# Fitting an antibody to a charged face of a PilZ domain protein

How does an antibody grip a surface crowded with charges? The site on this PilZ domain-containing protein from Bacillaceae has one loop rich in arginine and lysine, an acidic stretch leading into a helix, and a few leucines among polar neighbours. Water already serves charged groups well, so a binder must offer something in return for displacing it.

The target sequence: MRYKREEAFRFQFRTPLEATVKIIHLNRKKQETPSFPAAIMDISPNGTKFKSPMDIAIDENQYLMEISFNLDEKSIRMLGEPVWKKSVGSHSIYGFNGLEDEQTRCEIIQALKEYSKKLYHDLKTKQ

The starting antibody Fv: VH: EVQLQQSGTVLARPGTSVKMSCKASGYDFTRSYIHWVKQRPGQGLEWIGSINIKNGDTNYKQKFKGKAKLTAVTSASTAYMEVNSLTNEDSAVYYCTRSVAGPTFDYWGQGTLVTVSA VL: DIQMTQTTSSLSASLGDRVTIGCRASQDIDDDLNWYQQKPDGAVRLLIYYADRLFSGVPSRFSGSGSGTHFSLTISNLEQEDIGTYFCHQYYDDPLTFGSGTKLEIK

The two are predicted to dock like this:
């Protein structure tokens, strides 16, 4: 079976995946701020939806960010920008578009395939 | 697909001004910066400045302040650069290029050749 | 201003060669370094960004390395289409600056 990469390969985590986010640039200015916690709700080769208690003023500013996480024992760092925000209580949910990065795209696709196999095997074994 | 289409070759006389265009397509123009880059014949690339399309803010390399003026018309997805008081030193190819997250120039226009001759 | 130095102004190599083009920053710029290719007809394209990230559609024979002040672009298995001039570019601080370029020719 052949996937259409961007459109068909979005994975929603049952338990959001632990991640950290670092702001690299704000309005083209280099930033030296500490990383902050996030949880990835879904992921594709081209981006994530994540939640975080950090309030980011995405309507007023342009950000270059790096989101870092482990998926199937692989450490992945995706560069990109937040493109939408939804405030939910003490947290916000962000849509995050990754920059075009062929190696990272391939790593995510491979990691998700292996992760999905292990998840399916665990479910089938319990049954 | 992302494309930046620049206006055509300009032959200009010293002391005049030229206004060139950069029409963007294939992406949300309002979430980008447009940068302009100068290349004199046989020379390297020199950054002129940028415009934040969302709010119109501009930033220029010092030598181009007052020399170049960056504008945009968001409804037409077009950025402009005007270079005034032309001299032979302004004879160059001028590129527009975009950045959407950080100043990485991921897509470039084809360039506009400006020739200033007496 | 941050000066970007490409010591080699031109380089001649054979098809199939592995070539490395260097770039040095006058101060620490972290990983805020891109590589661009300018074809003989003037067309410019992004190859590598953030020091080592390969842009989509760029052949995997291109790779970037380095951090801080010393950076390299490597082209493995050189092909005819790789003729052109290669520029490094820093975006750590304004004004944005480019290296002077390294012209690559095929023997």
């Amino acid at each position: 079976m052949r996937y259409k990469r961007e459109e068909a390969f979005r994975f929603q985590f049952r338990t959001p995946l632990e991640a950290t986010v670092k702001i690299i640039h704000l309005n083209r200015k280099k930033q030296e701020t500490p990383s902050f916690p996030a949880a990835i709700m879904d992921i594709s080769p081209n981006g994530t939806k994540f939640k975080s208690p950090m309030d980011i003023a995405i309507d007023e500013n342009q950000y270059l960010m790096e989101i870092s996480f482990n998926l199937d024992e692989k450490s992945i760092r995706m560069l990109g920008e937040p493109v939408w925000k939804k405030s939910v209580g003490s947290h916000s949910i962000y849509g995050f578009n990754g920059l075009e990065d062929e190696q990272t795209r391939c790593e995510i696709i491979q990691a998700l395939k292996e992760y999905s196999k292990k998840l399916y095997h665990d479910l089938k074994t319990k049954q | 697909e992302v494309q930046l289409q620049q206006s055509g070759t300009v032959l200009a006389r010293p002391g005049t001004s030229v206004k060139m265009s950069c029409k963007a397509s294939g992406y949300d123009f309002t979430r980008s910066y447009i940068h302009w880059v100068k290349q004199r014949p046989g020379q390297g690339l020199e950054w002129i400045g940028s415009i934040n399309i969302k709010n119109g803010d501009t930033n220029y390399k010092q030598k181009f302040k007052g020399k170049a003026k960056l504008t945009a018309v968001t409804s037409a997805s077009t950025a402009y650069m005007e270079v005034n008081s032309l001299t032979n030193e302004d004879s160059a190819v001028y590129y527009c290029t975009r950045s959407v997250a950080g100043p990485t120039f991921d897509y470039w226009g084809q360039g506009t050749l400006v020739t200033v001759s007496a | 201003d941050i000066q970007m130095t490409q010591t080699t102004s031109s380089l001649s190599a054979s098809l199939g060669d592995r070539v490395t083009i260097g770039c040095r920053a006058s101060q620490d710029i972290d990983d805020d370094l891109n590589w661009y290719q300018q074809k003989p007809d003037g067309a410019v394209r992004l190859l590598i960004y953030y020091a080592d990230r390969l842009f989509s559609g760029v052949p995997s024979r291109f790779s970037g390395s380095g951090s801080g002040t010393h950076f390299s672009l490597t082209i493995s298995n050189l092909e005819q289409e790789d003729i052109g001039t290669y520029f490094c570019h820093q975006y750590y601080d304004d004004p944005l600056t480019f290296g002077s370029g390294t012209k690559l020719e095929i023997k």

Every structure and outcome here is a computational prediction, and none comes from an assay. Antibody residues are marked heavy or light and numbered sequentially along each chain; unmarked residues belong to the target. Each variant is built on the running best, initially the starting Fv, and its substitutions carry forward only if it outperforms that design.

## 1. What does asparagine do at heavy 33 and light 56?

This variant combines heavy Y33->N in CDR-H1 with light S56->N in CDR-L2. The tyrosine lies against R28 and Q62, and the serine against E100.

Result: Predicted binding is about the same. Heavy N33 hydrogen-bonds to Q62 but leaves R28, while light N56 stays on E100 and bonds to the backbone of D101 and E102. The new polar contacts may simply offset the lost ring.

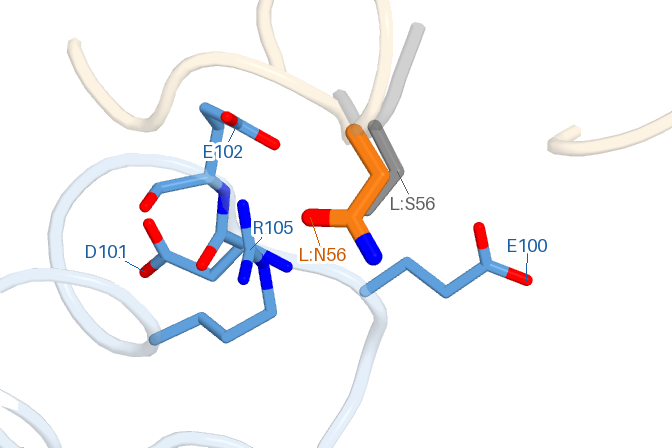
Light S56->N near target E100, D101 and E102, with the old side chain gray, the new one orange and target residues blue. Dashes in these pictures mark polar contacts in a single prediction; only those that persist from model to model count as bonds in the text.

## 2. How does leucine compare with arginine at light 53?

Light R53->L changes a CDR-L2 residue that forms salt bridges with E66 and D101, hydrogen-bonds to the R77 backbone and rests on L79 and D101. It also sits near R77's like charge.

Result: The variant is a poorer predicted binder. Leucine retains only packing against D101, which light Y49 now touches too. Relief from repulsion apparently cannot repay the lost salt bridges.

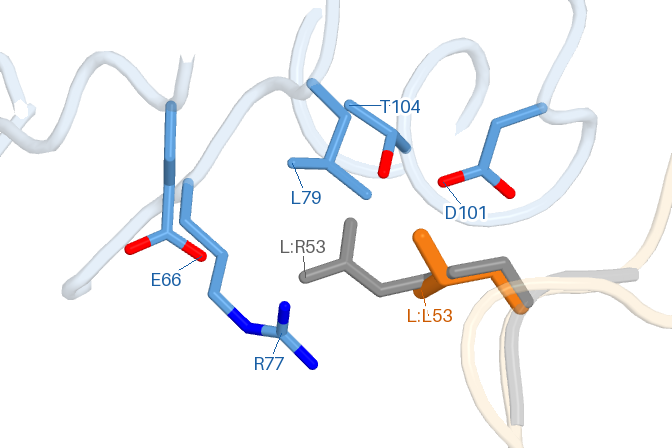
Light R53->L with target E66, R77, L79 and D101.

## 3. What about serine at light 53?

Light R53->S puts a small hydroxyl-bearing residue where arginine spans E66, R77, L79 and D101.

Result: The predicted loss is large. Serine only grazes D101. It gives up both charge and packing, which probably explains why it fares worse than leucine.

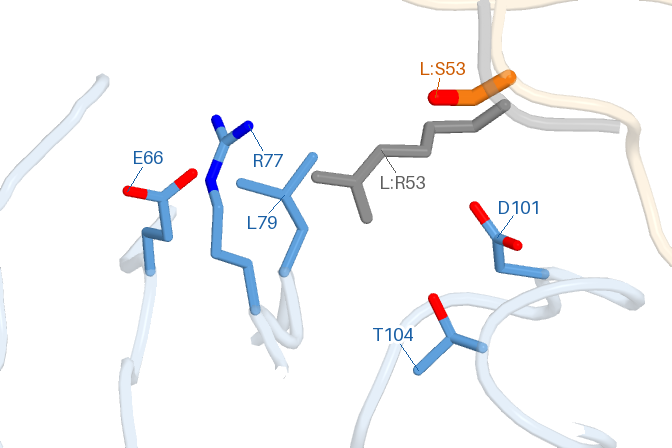
Light R53->S beside target E66, R77, L79 and D101.

## 4. How does a larger ring behave at heavy 33?

Heavy Y33->W enlarges the aromatic side chain that meets R28 and Q62.

Result: The modelled interaction is essentially unchanged. Tryptophan covers N27 and R28 and hydrogen-bonds to Q62, while heavy N59 gains a bond to R28. The ring fits, but these added contacts bring no clear advantage.

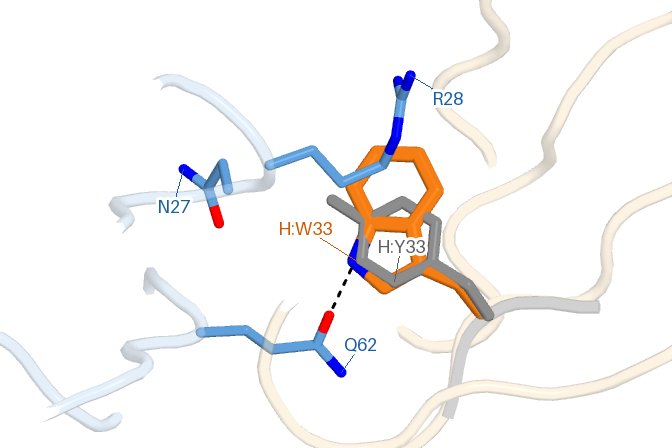
Heavy Y33->W with target N27, R28 and Q62.

## 5. What happens when aspartate and leucine trade places?

Light D32->L replaces a CDR-L1 residue that salt-bridges K30 and hydrogen-bonds to H25. Light L54->D replaces a CDR-L2 residue whose backbone bonds to that of E102.

Result: The pair performs about level with the running best in silico. Light L32 keeps only packing on K30, and light D54 skims E100, D101 and E102. The heavy chain's contacts also shift: heavy R31 loses its salt bridge to E81 as heavy K54 gains one to D59. Such rearrangement may mask the local losses.

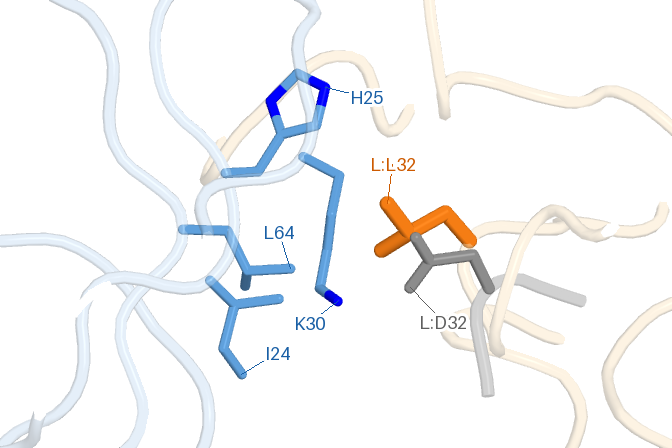
Light D32->L near target H25 and K30.

## 6. What does tyrosine do at light 54?

Light L54->Y, on its own, changes the residue that meets E102 backbone to backbone.

Result: There is no clear predicted gain or loss. The backbone bond survives, and the ring settles against E102 and Q103 at the start of the helix. A main-chain contact plausibly leaves considerable freedom in the side chain.

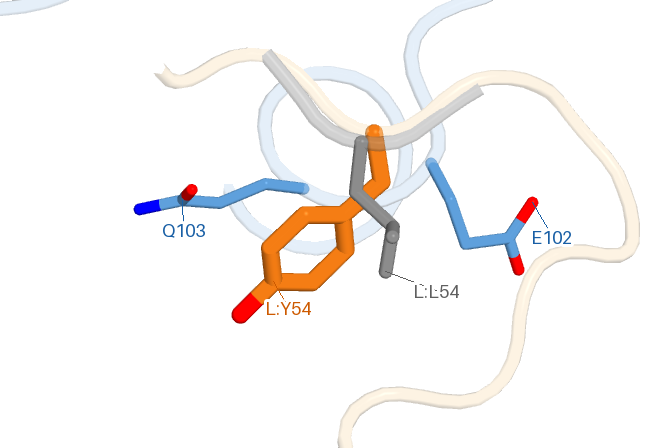
Light L54->Y against target E102 and Q103.

## 7. How does a positive charge fare at light 49?

Light Y49->K alters a framework residue facing the acidic loop. The tyrosine packs against L99 and E100 and hydrogen-bonds to the E100 backbone.

Result: Predicted binding is weaker. Lysine keeps the backbone bond and touches D101, but forms no salt bridge and leaves L99 to light Y50. Despite the nearby acids, this spot seems to prefer a ring to a charge.

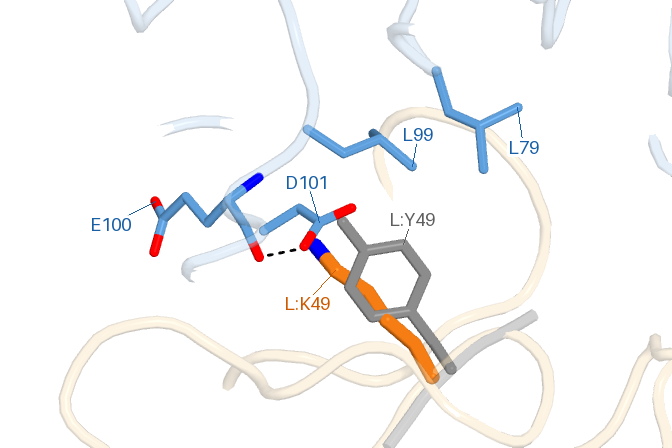
Light Y49->K among target L79, L99, E100 and D101.

## 8. How does histidine compare with tyrosine at heavy 107?

Heavy Y107->H shortens a CDR-H3 side chain that hydrogen-bonds to E100.

Result: Predicted binding holds roughly steady. Histidine makes no lasting target contact, and heavy P103 slips off R28. The tyrosine's bond probably contributes little, as is common where water can substitute.

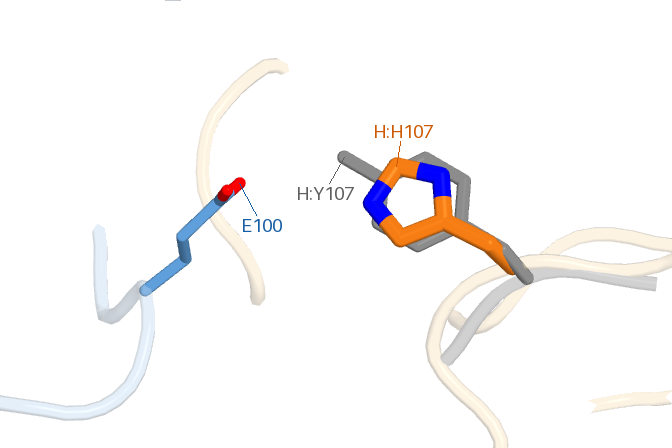
Heavy Y107->H near target E100.

## 9. What follows from isoleucine at heavy 33 and glycine at light 30?

Heavy Y33->I replaces the ring on R28 and Q62. Light D30->G removes a CDR-L1 side chain that lies along K30 and forms a salt bridge with it.

Result: This is a far poorer predicted binder, with no reliable bound arrangement from which to read contacts. Both substitutions remove partners of the basic loop, which may be the cause, but neither can be blamed alone.

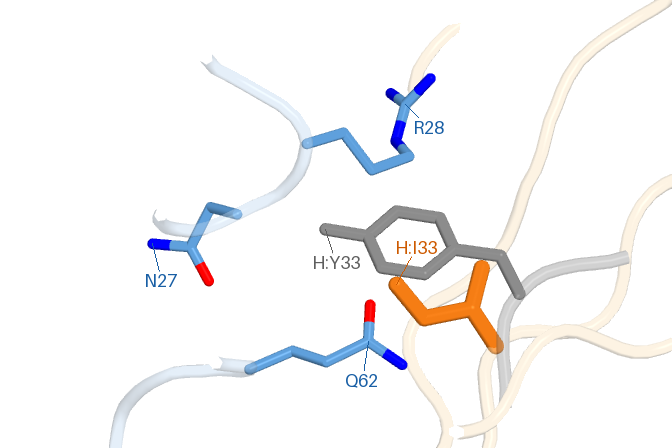
Heavy Y33->I with target N27, R28 and Q62.

## 10. What does an amide offer at light 53?

Light R53->N puts a neutral hydrogen-bonding group in place of the arginine that pairs with E66 and D101.

Result: The variant underperforms in silico. Asparagine bonds to D101 but reaches neither E66 nor L79. Together with leucine and serine, it suggests that this position needs length and positive charge.

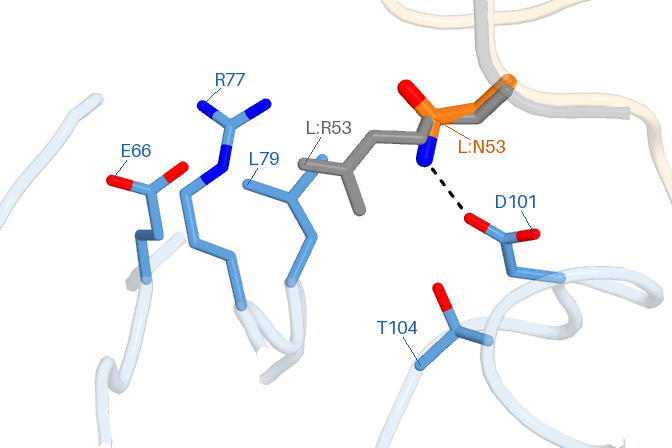
Light R53->N facing target E66, R77, L79 and D101.

## 11. How does asparagine compare with proline at heavy 103?

Heavy P103->N changes a CDR-H3 residue that rests against R28 without hydrogen-bonding to it.

Result: The modelled interaction gets stronger, and this variant becomes the running best. Asparagine preserves the packing and bonds to both the side chain and backbone of R28. An amide can donate and accept hydrogen bonds, so it likely satisfies polar groups that proline could only cover.

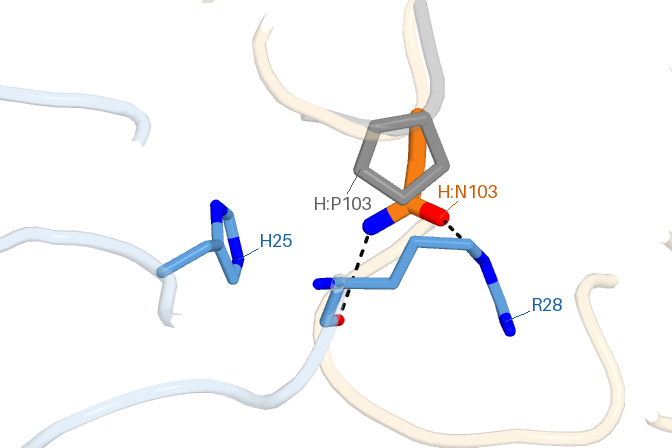
Heavy P103->N beside target H25 and R28.

## 12. What do glycine at heavy 52 and aspartate at light 49 do?

Heavy N52->G removes a CDR-H2 side chain that hydrogen-bonds to Q62 in the running best. Light Y49->D replaces the ring on L99 and E100.

Result: Together they give a predicted loss. Glycine has no stable contact, and aspartate only brushes L99, although other heavy-chain backbone groups pick up Q62. An acid beside an acidic loop is a plausible liability, but the two effects cannot be separated.

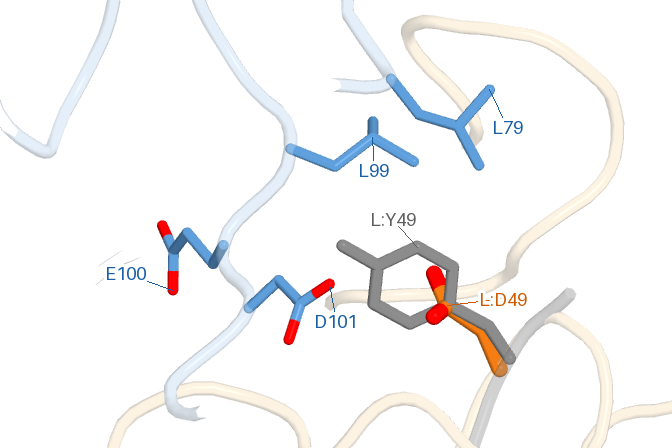
Light Y49->D near target L99, E100 and D101.

## 13. How does a smaller ring behave at light 91?

Light Y91->H changes the CDR-L3 residue that leans on H25.

Result: The variant is neither a better nor a poorer predicted binder. Histidine hardly reaches H25, and light D32 loses its bond there. Light Y50 takes up packing and hydrogen bonding with H25, perhaps compensating.

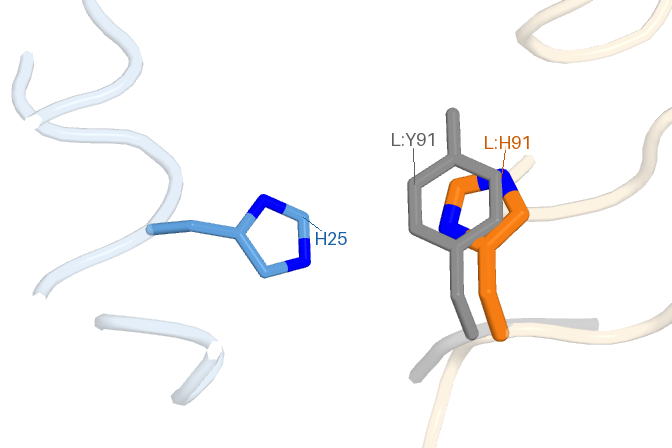
Light Y91->H next to target H25.

## 14. What does serine do at light 50?

Light Y50->S trims the CDR-L2 ring that covers L79 on a target strand.

Result: The modelled interaction gets weaker. Serine scarcely touches L79, and light D32 loses its hydrogen bond to H25 and its packing on K30. The ring probably both shields the leucine and supports neighbouring contacts.

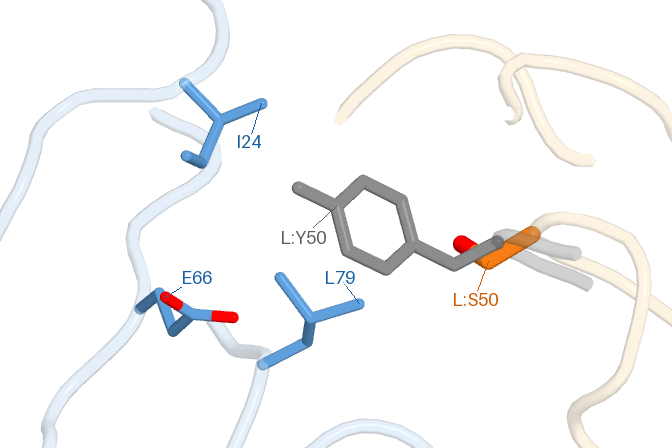
Light Y50->S with target I24, E66 and L79.

## 15. How does a ring fare at light 56?

Light S56->Y puts a bulky side chain where serine sits against E100.

Result: Predicted binding is weaker, even though tyrosine touches E100, E102 and R105. The contacts alone do not explain this. One possibility is that the ring displaces water from charged groups without bonding to them.

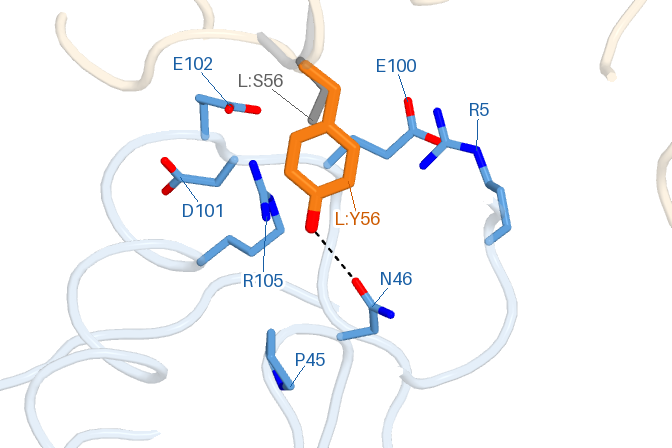
Light S56->Y near target E100, E102 and R105.

## 16. What difference does the hydroxyl make at light 49?

Light Y49->F keeps the ring on L99 and E100 but removes the hydroxyl, a likely source of the hydrogen bond to the E100 backbone.

Result: The variant outperforms the running best in silico and replaces it. That bond disappears, but phenylalanine packs against L79 and D101 as well as L99 and E100, and light S56 now bonds to the E100 backbone. A snug nonpolar ring seems to matter most here, consistent with the lysine and aspartate variants.

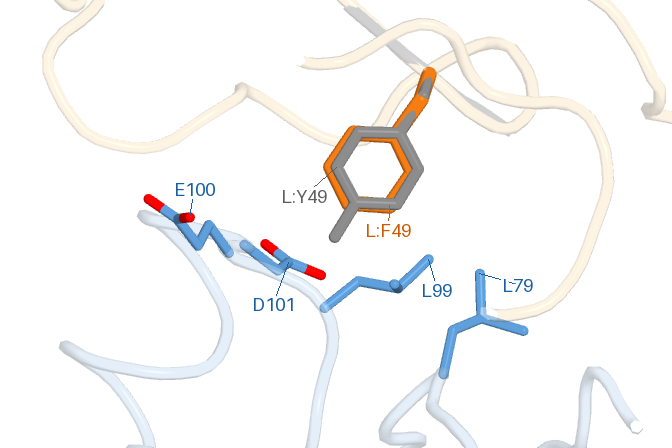
Light Y49->F among target L79, L99, E100 and D101.

## 17. What do smaller residues do at heavy 54 and heavy 101?

Heavy K54->N replaces a CDR-H2 lysine that hydrogen-bonds to the D59 backbone. Heavy A101->G removes a CDR-H3 methyl group that touches L64 and E81.

Result: The pair brings a predicted gain, and both substitutions are kept. Heavy N54 only grazes D59 and Q62, while heavy G101 bonds to E81 through its backbone and heavy V100 meets L99. Heavy R31 loses its salt bridge to E81, and heavy Y107 its bond to E100. Glycine may let the loop settle closer, though neither substitution is tested alone.

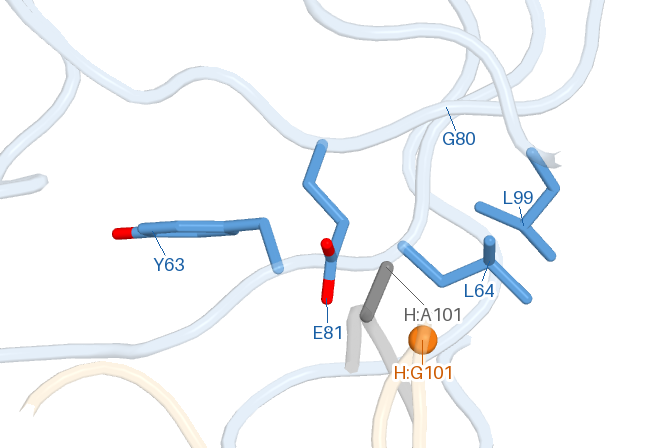
Heavy A101->G near target L64, E81 and L99.

## What this target wants from a binder

The best design overall carries heavy K54->N, A101->G and P103->N with light Y49->F. It is a far better predicted binder than the starting Fv, and its interface is modelled with confidence.

Its sequences: VH: EVQLQQSGTVLARPGTSVKMSCKASGYDFTRSYIHWVKQRPGQGLEWIGSININNGDTNYKQKFKGKAKLTAVTSASTAYMEVNSLTNEDSAVYYCTRSVGGNTFDYWGQGTLVTVSA VL: DIQMTQTTSSLSASLGDRVTIGCRASQDIDDDLNWYQQKPDGAVRLLIFYADRLFSGVPSRFSGSGSGTHFSLTISNLEQEDIGTYFCHQYYDDPLTFGSGTKLEIK

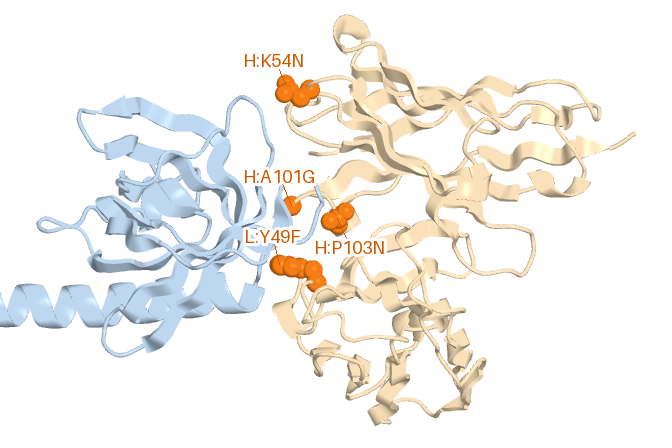
The final complex, with the target pale blue, the binder pale orange and side chains that differ from the start as orange spheres.

The predictions favor a long, positive arginine at light 53, reaching E66 and D101, beside aromatic cover for the target's leucines: phenylalanine at light 49 and tyrosine at light 50. At R28 they favor an amide at heavy 103 that engages both side chain and backbone. Glycine at heavy 101 and asparagine at heavy 54 are supported only as a pair.

The final model also keeps light D30, D32 and D94 paired with the basic loop, though their individual worth is unresolved. Heavy 33 accepts tryptophan, light 54 accepts tyrosine, and heavy 107 and light 91 accept histidine, all without predicted benefit.

The predictions argue against shorter, neutral residues at light 53, charge at light 49, serine at light 50, a bulky ring at light 56, and combining isoleucine at heavy 33 with glycine at light 30. On this surface, they reward matching each side chain to its immediate partners more than simply adding contacts.